The target is a serine acetyltransferase from Actinomycetes, an enzyme of cysteine biosynthesis. The site is a stretch of strand and loop with a helix nearby.

Target sequence: MKRLVAKAIDALWMQGVVGADMPGRVACGAPLRLPHGGRNVVLHPNVTIGASVTIYHGVTLGVYGPDPSHVPTVDDGAYLGTGAAVIGRVHVGKGAKVGANATVTKDLPAGHTAVSAPIQLRVPKGTATAS

Starting minibinder, 81 residues: SDAEDAAFFNRVLLFFIRLFNAVERSGDSPEVIAKKMKKAAEKKLGKKGKYAVELTKDGNFLFRFKKNGKSLPMEVEPDPQ

A model of the two together, with the target as the first chain:
């Protein structure tokens, strides 16, 4: 029931959008880039995304908690690597980069890069150096 | 309002992502995919005047949608080979 109602609401919303006049050409500066077909991108409806942003597959821009306003804002030129998650009221600054599979829950200043923790290499059991 | 505009563009974005992935098939040329996109969008959204689907020279799919003088063009890149 709730899933069916949500689908009906989305269909009606798309019909309202379709009523807008759209000329034969649209000015296109630096579009939003969606590598790999944008597959598995998850966006909360209230997220704000700027111009020239790149969003790799598997990215999540999600709400934190019950307040629907606690969603990310992604400024112009930001780069969101595969599988990155930006969760809550987080500002991703102009030209900032979120590395593959990084989880960002705090503001990322303009031009800065957030990365996941580096891998840890572990010696296999029984092959540790006996030195 | 800015929040209503964001919600509108995010729904359009997700719609075109889903549409592209529903019609893309391995081995189809970009031209075939673009034709399938246009046909599927026409079934869902009605005929022209509400969106545009263009194939770029780089083989990507540019989607344009305009509402109230605002647009957020988006470019979907298929998987490499």
């Amino acid at each position: 029931m709730k899933r069916l109602v949500a689908k009906a609401i989305d269909a009606l919303w798309m019909q309202g959008v379709v009523g807008a006049d759209m000329p034969g050409r649209v000015a296109c500066g630096a579009p939003l880039r969606l590598p790999h077909g944008g597959r598995n991108v998850v966006l909360h409806p209230n997220v704000t995304i700027g111009a020239s942003v790149t969003i790799y597959h598997g990215v999540t821009l999600g709400v934190y908690g019950p307040d629907p306003s606690h969603v990310p804002t992604v400024d112009d030129g930001a780069y969101l690597g595969t599988g990155a998650a930006v969760i809550g009221r987080v500002h991703v600054g102009k030209g900032a980069k979120v590395g593959a599979n990084a989880t960002v829950t705090k503001d990322l200043p303009a031009g800065h890069t957030a990365v996941s923790a580096p891998i840890q290499l572990r010696v296999p059991k029984g092959t540790a150096t006996a030195s | 309002s800015d929040a209503e505009d964001a919600a509108f563009f995010n729904r359009v974005l997700l719609f075109f992502i889903r549409l592209f992935n529903a019609v893309e098939r391995s081995g189809d040329s970009p031209e075939v995919i673009a034709k399938k996109m246009k046909k599927a969008a026409e079934k869902k959204l009605g005929k022209k005047g509400k969106y545009a689907v263009e194939l770029t020279k780089d083989g990507n799919f540019l989607f344009r949608f305009k509402k109230n003088g605002k647009s957020l063009p988006m470019e979907v890149e298929p998987d490499p080979q």

Structures and outcomes here are all computed, and no binding has been measured.

The binder's first helix lies across the target's Leu32, Leu34 and Leu43, and its third strand pairs with the target backbone from Leu32 to Gly37. Binder residues Glu24 and Asp79 form salt bridges with the target's Arg39. Each round alters the best design so far, called the reference, and is compared with it.

## Round 1: position 6

What does Ala6Arg do in the binder's first helix? It is predicted to strengthen binding greatly, and the variant becomes the reference. Alanine only grazes the target's Pro45. In a shifted pose, arginine hydrogen-bonds to the backbone of the target's Asn46 and rests against Asn46, Val47 and Thr48. Its length and hydrogen-bond donors probably let it use a surface that alanine cannot reach.

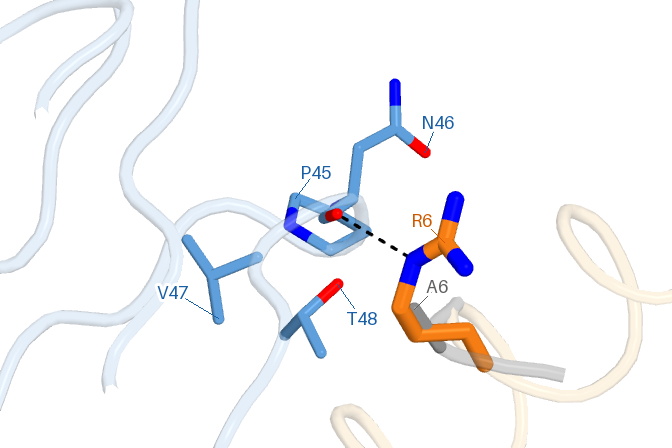
Ala6Arg beside target residues Pro45 to Thr48, with the old side chain gray, the new one orange and the target blue. These views use one predicted model apiece and draw its polar contacts as dashes; only those that persist from model to model count as bonds in the text.

## Round 2: positions 77, 79 and 80

How does Glu77Phe/Asp79Asn/Pro80Leu fare, in the third strand and the loop after it? Computed binding goes down sharply. In the reference, Glu77 forms a salt bridge with the target's Arg33, while Asp79 engages the target's His36 and Arg39. Pro80 contributes little contact. Removing both acids beside these arginines may be costly, but the variant has no reliable pose, and no single substitution can be blamed.

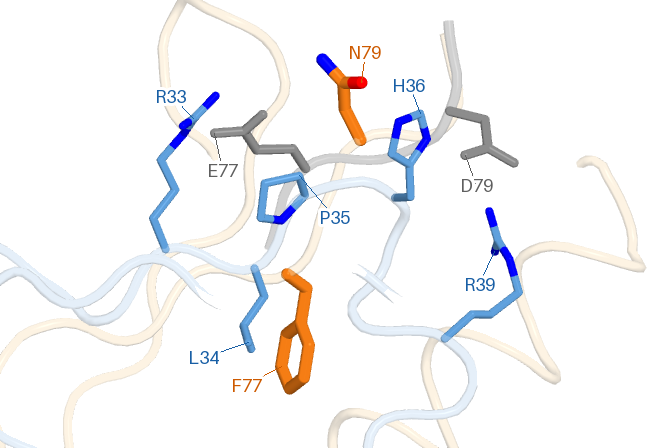
Glu77Phe and Asp79Asn overlaid on the earlier pose, near the target's Arg33, His36 and Arg39.

## Round 3: position 14

What follows from Leu14Phe in the first helix? The predicted effect is strongly negative. Leucine sits against the target's Leu43, whereas the phenylalanine variant cannot be placed with confidence. Both side chains are hydrophobic, so the likely problem is the size and shape of the rigid ring.

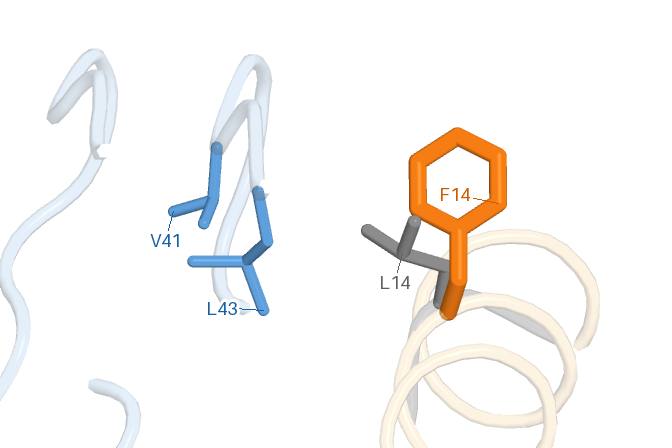
Leu14Phe overlaid on the earlier pose, beside the target's Val41 and Leu43.

## Round 4: positions 75, 77 and 80

What about Glu75Gln/Glu77Asp/Pro80Ser? This variant is expected to be a much weaker binder. The binder's Glu75 and Glu77 make backbone hydrogen bonds along the target's Leu32 to Gly37 segment. Such bonds need no particular side chain, yet no dependable pose emerges. Aspartate and serine may favor the extended conformation less than the residues they replace, though the cause remains unresolved.

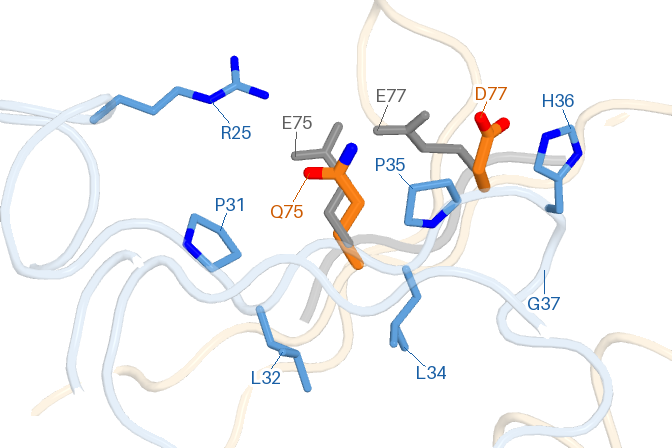
Glu75Gln and Glu77Asp overlaid on the earlier pose, near the target's Leu32, Leu34 and Pro35 to Gly37.

## Round 5: positions 13, 50 and 74

How does Leu13Ile/Lys50Glu/Met74Leu compare? Computed binding goes up, and all three substitutions are carried forward. The pose shifts, with the binder's Ile13 keeping leucine's contacts to the target's Leu32 and Leu43. In the third strand, Leu74 touches the target's Leu32, where methionine also reached Leu34. In the first strand, Glu50 lacks lysine's steady contact with the target's Trp13. A better hydrophobic fit is possible, but the contacts do not explain the gain or single out its source.

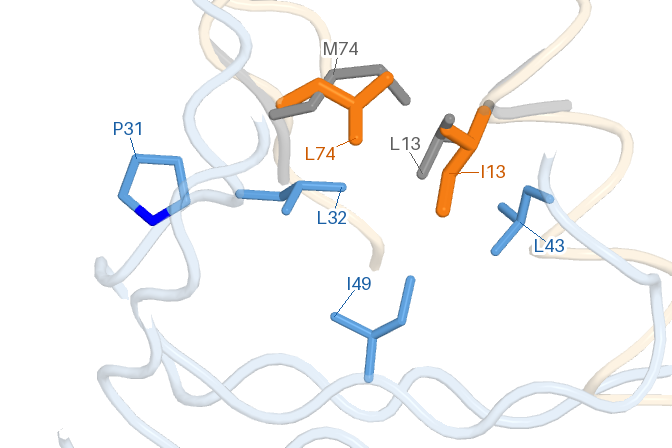
Leu13Ile and Met74Leu among the target's Pro31, Leu32, Leu43 and Ile49.

## Round 6: positions 6, 8 and 79

What is the effect of Arg6Leu/Phe8Leu/Asp79Met? It is predicted to weaken binding greatly. In a shifted pose, Leu6 still touches the target's Asn46 and Val47, but loses the backbone hydrogen bond and the Thr48 contact. Met79 leans on the target's His36 and Arg39 without aspartate's hydrogen bond or salt bridge. Binder position 8 has no steady contact either way. Trading polar bonds for simple packing plausibly accounts for the loss, though each substitution's share is unknown.

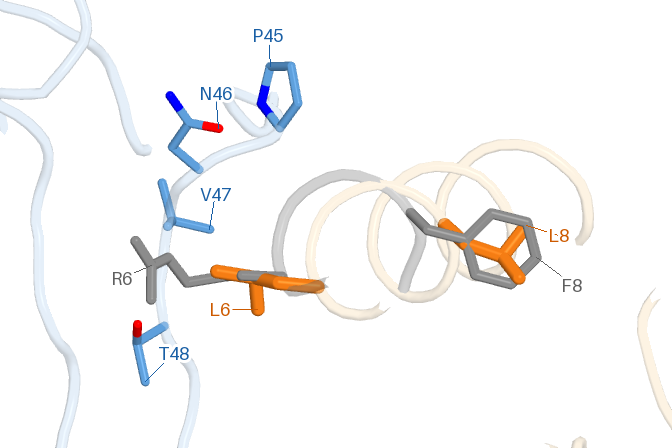
Arg6Leu and Phe8Leu, with the target's Pro45, Asn46, Val47 and Thr48.

## Round 7: position 73

Does Pro73Asn, in the third strand, change anything? The predicted effect is positive, and this variant becomes the reference. Both residues lie against the target's Pro31 and make a backbone hydrogen bond with its Leu32, so the contacts offer no explanation. The pose does shift, and releasing proline's backbone constraint may let the strand settle more comfortably.

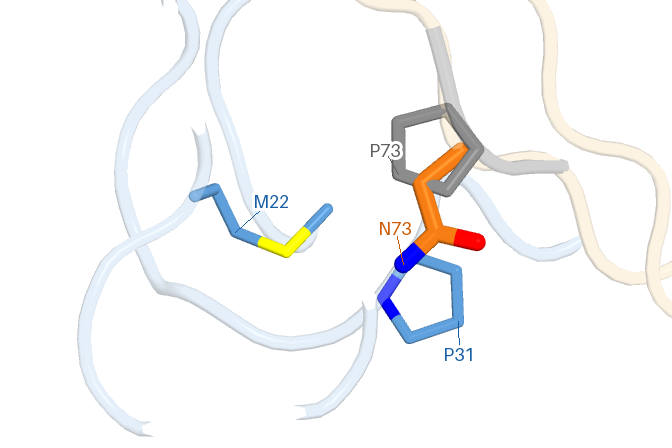
Pro73Asn near the target's Met22 and Pro31.

## Round 8: position 63

What does Phe63Val do in the second strand? Computed binding stays about level, and the reference is retained. Neither side chain holds a steady contact with the target. The pose moves, and the binder's Leu74 and Val76 lose touch with the target's Leu34, at no evident cost.

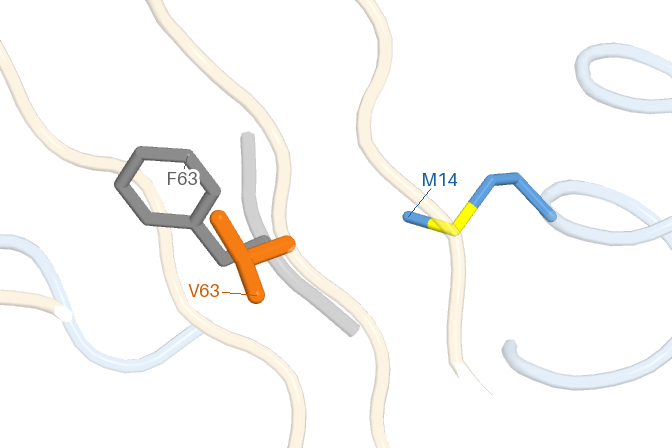
Phe63Val, with the target's Met14.

## Round 9: position 79

How does Asp79Pro fare in the terminal loop? The variant is expected to be a weaker binder. Proline rests on the target's His36, but cannot reproduce aspartate's hydrogen bond to it or the salt bridge with Arg39. New packing, of the binder's Ile17 on the target's Val41 and Pro80 on His36, apparently fails to compensate. This lone substitution suggests that the acid matters here.

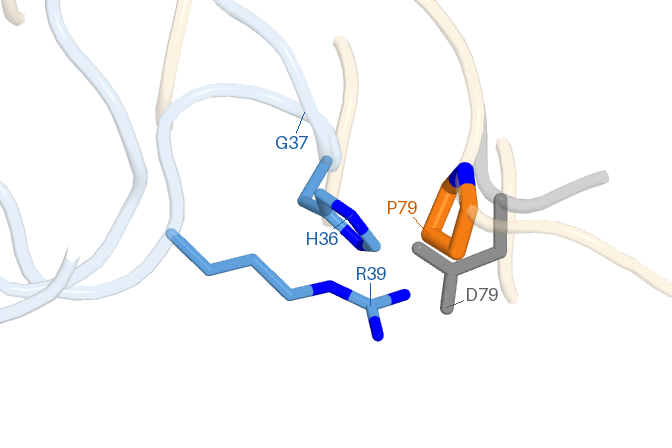
Asp79Pro beside the target's His36, Gly37 and Arg39.

## Round 10: position 51

What happens with Tyr51Trp in the first strand? Predicted binding is essentially unchanged, so the substitution is not kept. The larger ring, like tyrosine, only brushes the target's Trp13. Elsewhere, the binder's Ile13 loses contact with the target's Leu32 without a clear penalty.

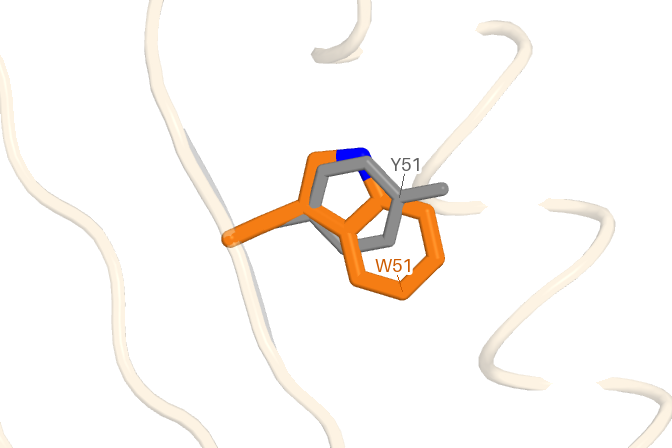
Tyr51Trp, with no target residue near enough to draw.

## Round 11: position 77

What does Glu77Met do to the pairing strand? The predicted effect is neutral, and glutamate stays. In a shifted pose, methionine gives up the salt bridge with the target's Arg33 but packs along Arg33, Leu34 and Pro35. The backbone hydrogen bonds to Leu34, His36 and Gly37 survive. The charge thus seems dispensable when a long, flexible side chain packs in its place, so its loss alone is unlikely to explain round 2.

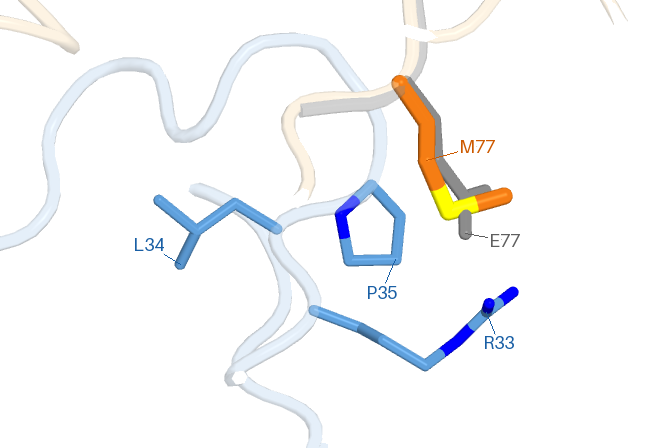
Glu77Met against the target's Arg33, Leu34 and Pro35.

## Round 12: positions 25, 51 and 79

How does Arg25Asp/Tyr51Trp/Asp79Pro compare? Computed binding goes down. The first helix gains a salt bridge from Asp25 to the target's Arg39, but the binder's Glu24 loses its own, as does position 79. Pro79 scarcely reaches the target's His36, and Trp51 makes no steady contact. The result resembles Asp79Pro alone, suggesting that an extra acid on the helix does not replace the one in the loop.

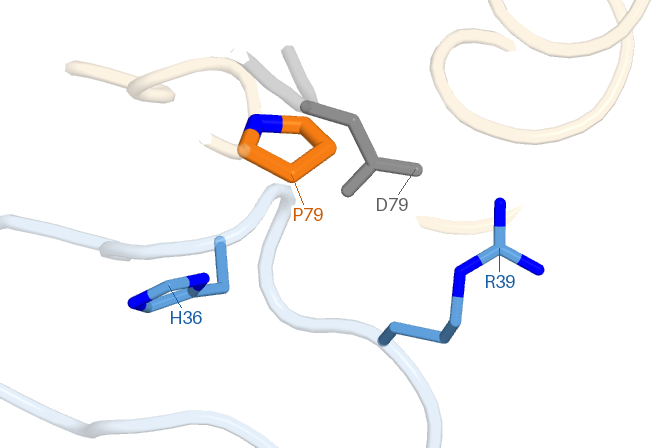
Asp79Pro near the target's His36 and Arg39.

## Round 13: position 64

What comes of Arg64Ala in the second strand? It is predicted to leave binding much as it is, and is not adopted. Arginine only skims Met14, Val17 and Val18 on the target's helix, so alanine probably forfeits little. Meanwhile the binder's Glu54 picks up the target's Met14, and its Leu62 loses the target's Pro31.

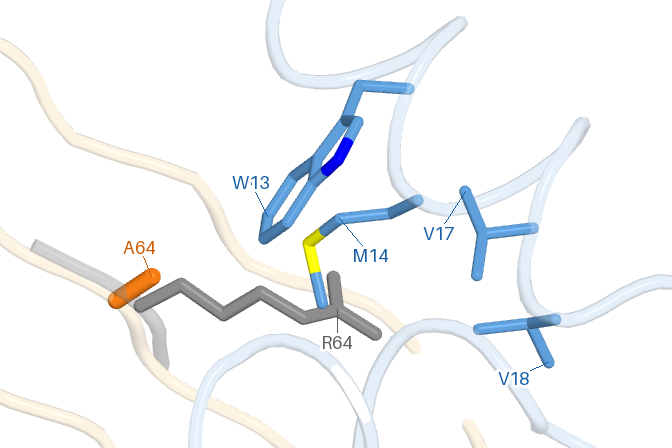
Arg64Ala facing the target's Trp13, Met14, Val17 and Val18.

## Round 14: position 7

Does Ala7Ser matter in the first helix? Computed binding hardly moves, and the reference stands. Both small side chains sit against the target's Pro45, and the serine hydroxyl finds no hydrogen-bond partner on the target.

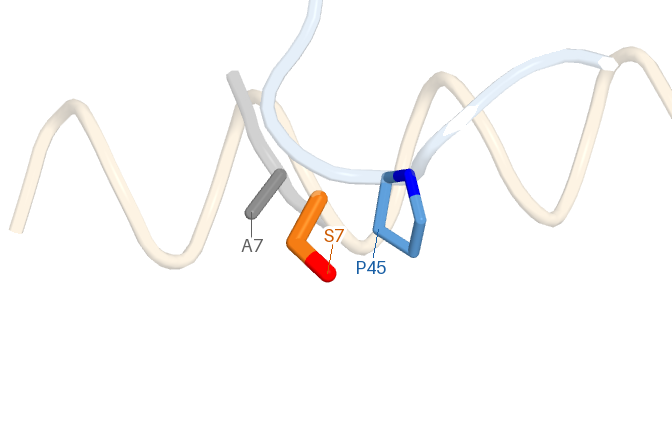
Ala7Ser next to the target's Pro45.

## Round 15: position 52

What is the result of Ala52Phe in the first strand? The variant is expected to bind about as well as the reference, which is kept. Alanine has a marginal contact with the target's Trp13, and phenylalanine has no steady one. Adding a ring near tryptophan does not by itself produce stacking.

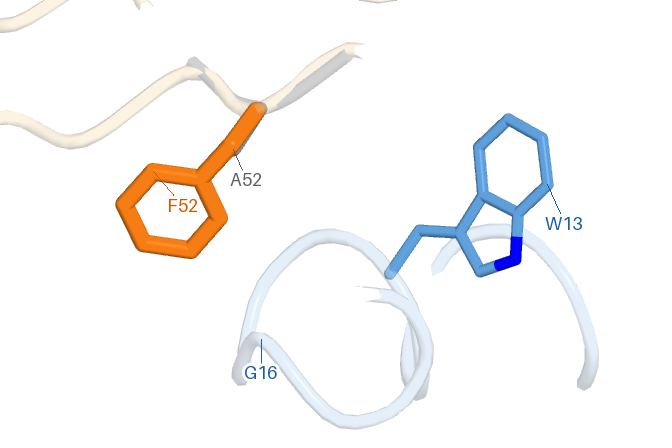
Ala52Phe near the target's Trp13 and Gly16.

## Round 16: position 74

How does Leu74His fare in the third strand? Computed binding falls steeply. In the current reference, leucine nestles against the target's Leu32 and Leu34, while the histidine variant yields no trustworthy pose. Since methionine and leucine are both accommodated, this patch probably calls for a nonpolar, pliable side chain and suits a polar ring poorly.

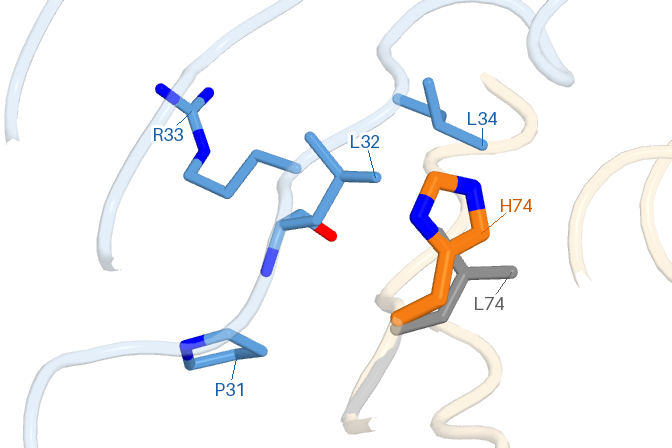
Leu74His overlaid on the earlier pose, beside target residues Pro31 to Leu34.

## Round 17: position 14

What does Leu14Phe do in the current reference? It is predicted to weaken binding greatly, as in round 3. The pose shifts, and phenylalanine gives up the target's Leu43 for a glancing touch on Val41. The binder's Asn10 also loses Leu43, and its Ile13 loses the target's Leu32. The ring appears to dislodge the helix from its hydrophobic seat.

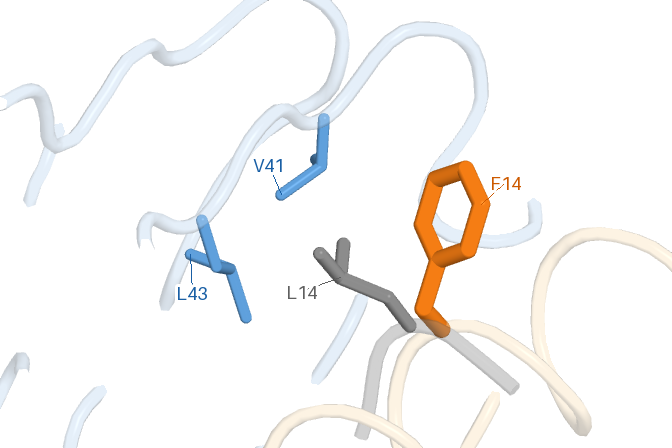
Leu14Phe with the target's Val41 and Leu43.

## Round 18: positions 64, 76 and 77

What about Arg64Phe/Val76Leu/Glu77Gln? The predicted effect is negative. In a shifted pose, Phe64 reaches the target's Met22 and Val26, while Leu76 keeps valine's contacts with the target's Leu34 and Gly37. Gln77 retains its backbone hydrogen bonds but loses the salt bridge to the target's Arg33, which the binder's Glu75 takes over. The binder's Leu62 leaves the target's Pro31. Added bulk may disturb the fit, but these contacts identify no clear cause.

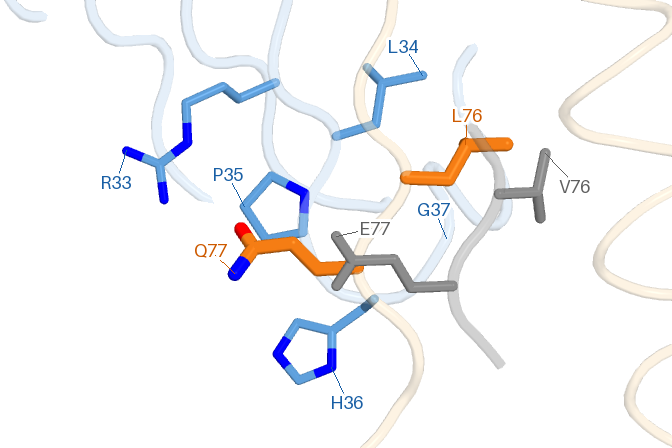
Val76Leu and Glu77Gln along target residues Arg33 to Gly37.

## The best design

The best design comes from round 7 and carries Ala6Arg/Leu13Ile/Lys50Glu/Pro73Asn/Met74Leu. It is expected to be a much stronger binder than the start, and its interface is modelled with confidence. In this model, the binder's Glu50 does touch the target's Trp13.

Final sequence: SDAEDRAFFNRVILFFIRLFNAVERSGDSPEVIAKKMKKAAEKKLGKKGEYAVELTKDGNFLFRFKKNGKSLNLEVEPDPQ

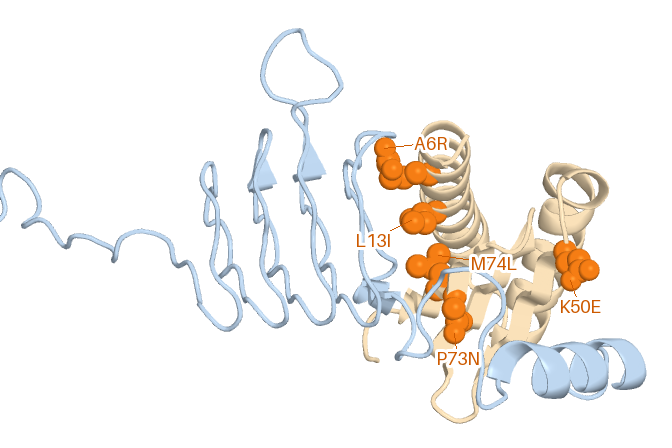
The whole complex, with the target pale blue, the binder pale orange and the substituted side chains as orange spheres.

## What this target wants

The predictions favor a helix and a strand sharing the target's hydrophobic patch of Leu32, Leu34 and Leu43. Aliphatic side chains at binder positions 13, 14, 17, 74 and 76 cover it. Phenylalanine at 14 and histidine at 74 are the clearest things to avoid.

Around that patch, the predictions favor polar anchors. The binder's Arg6 and Asn10 hydrogen-bond to the target backbone from Pro45 to Val47. Its Asn21, Glu24 and Asp79 engage the target's Arg39, with Asp79 also holding His36. Every variant lacking that aspartate has weaker computed binding, though only proline is tested alone.

Binder positions 73 to 77 supply the backbone pairing, with asparagine preferred over proline at 73, and either glutamate or methionine serving at 77. The single substitutions at binder positions 7, 51, 52, 63 and 64 make little predicted difference, and larger rings near the target's Trp13 bring no gain.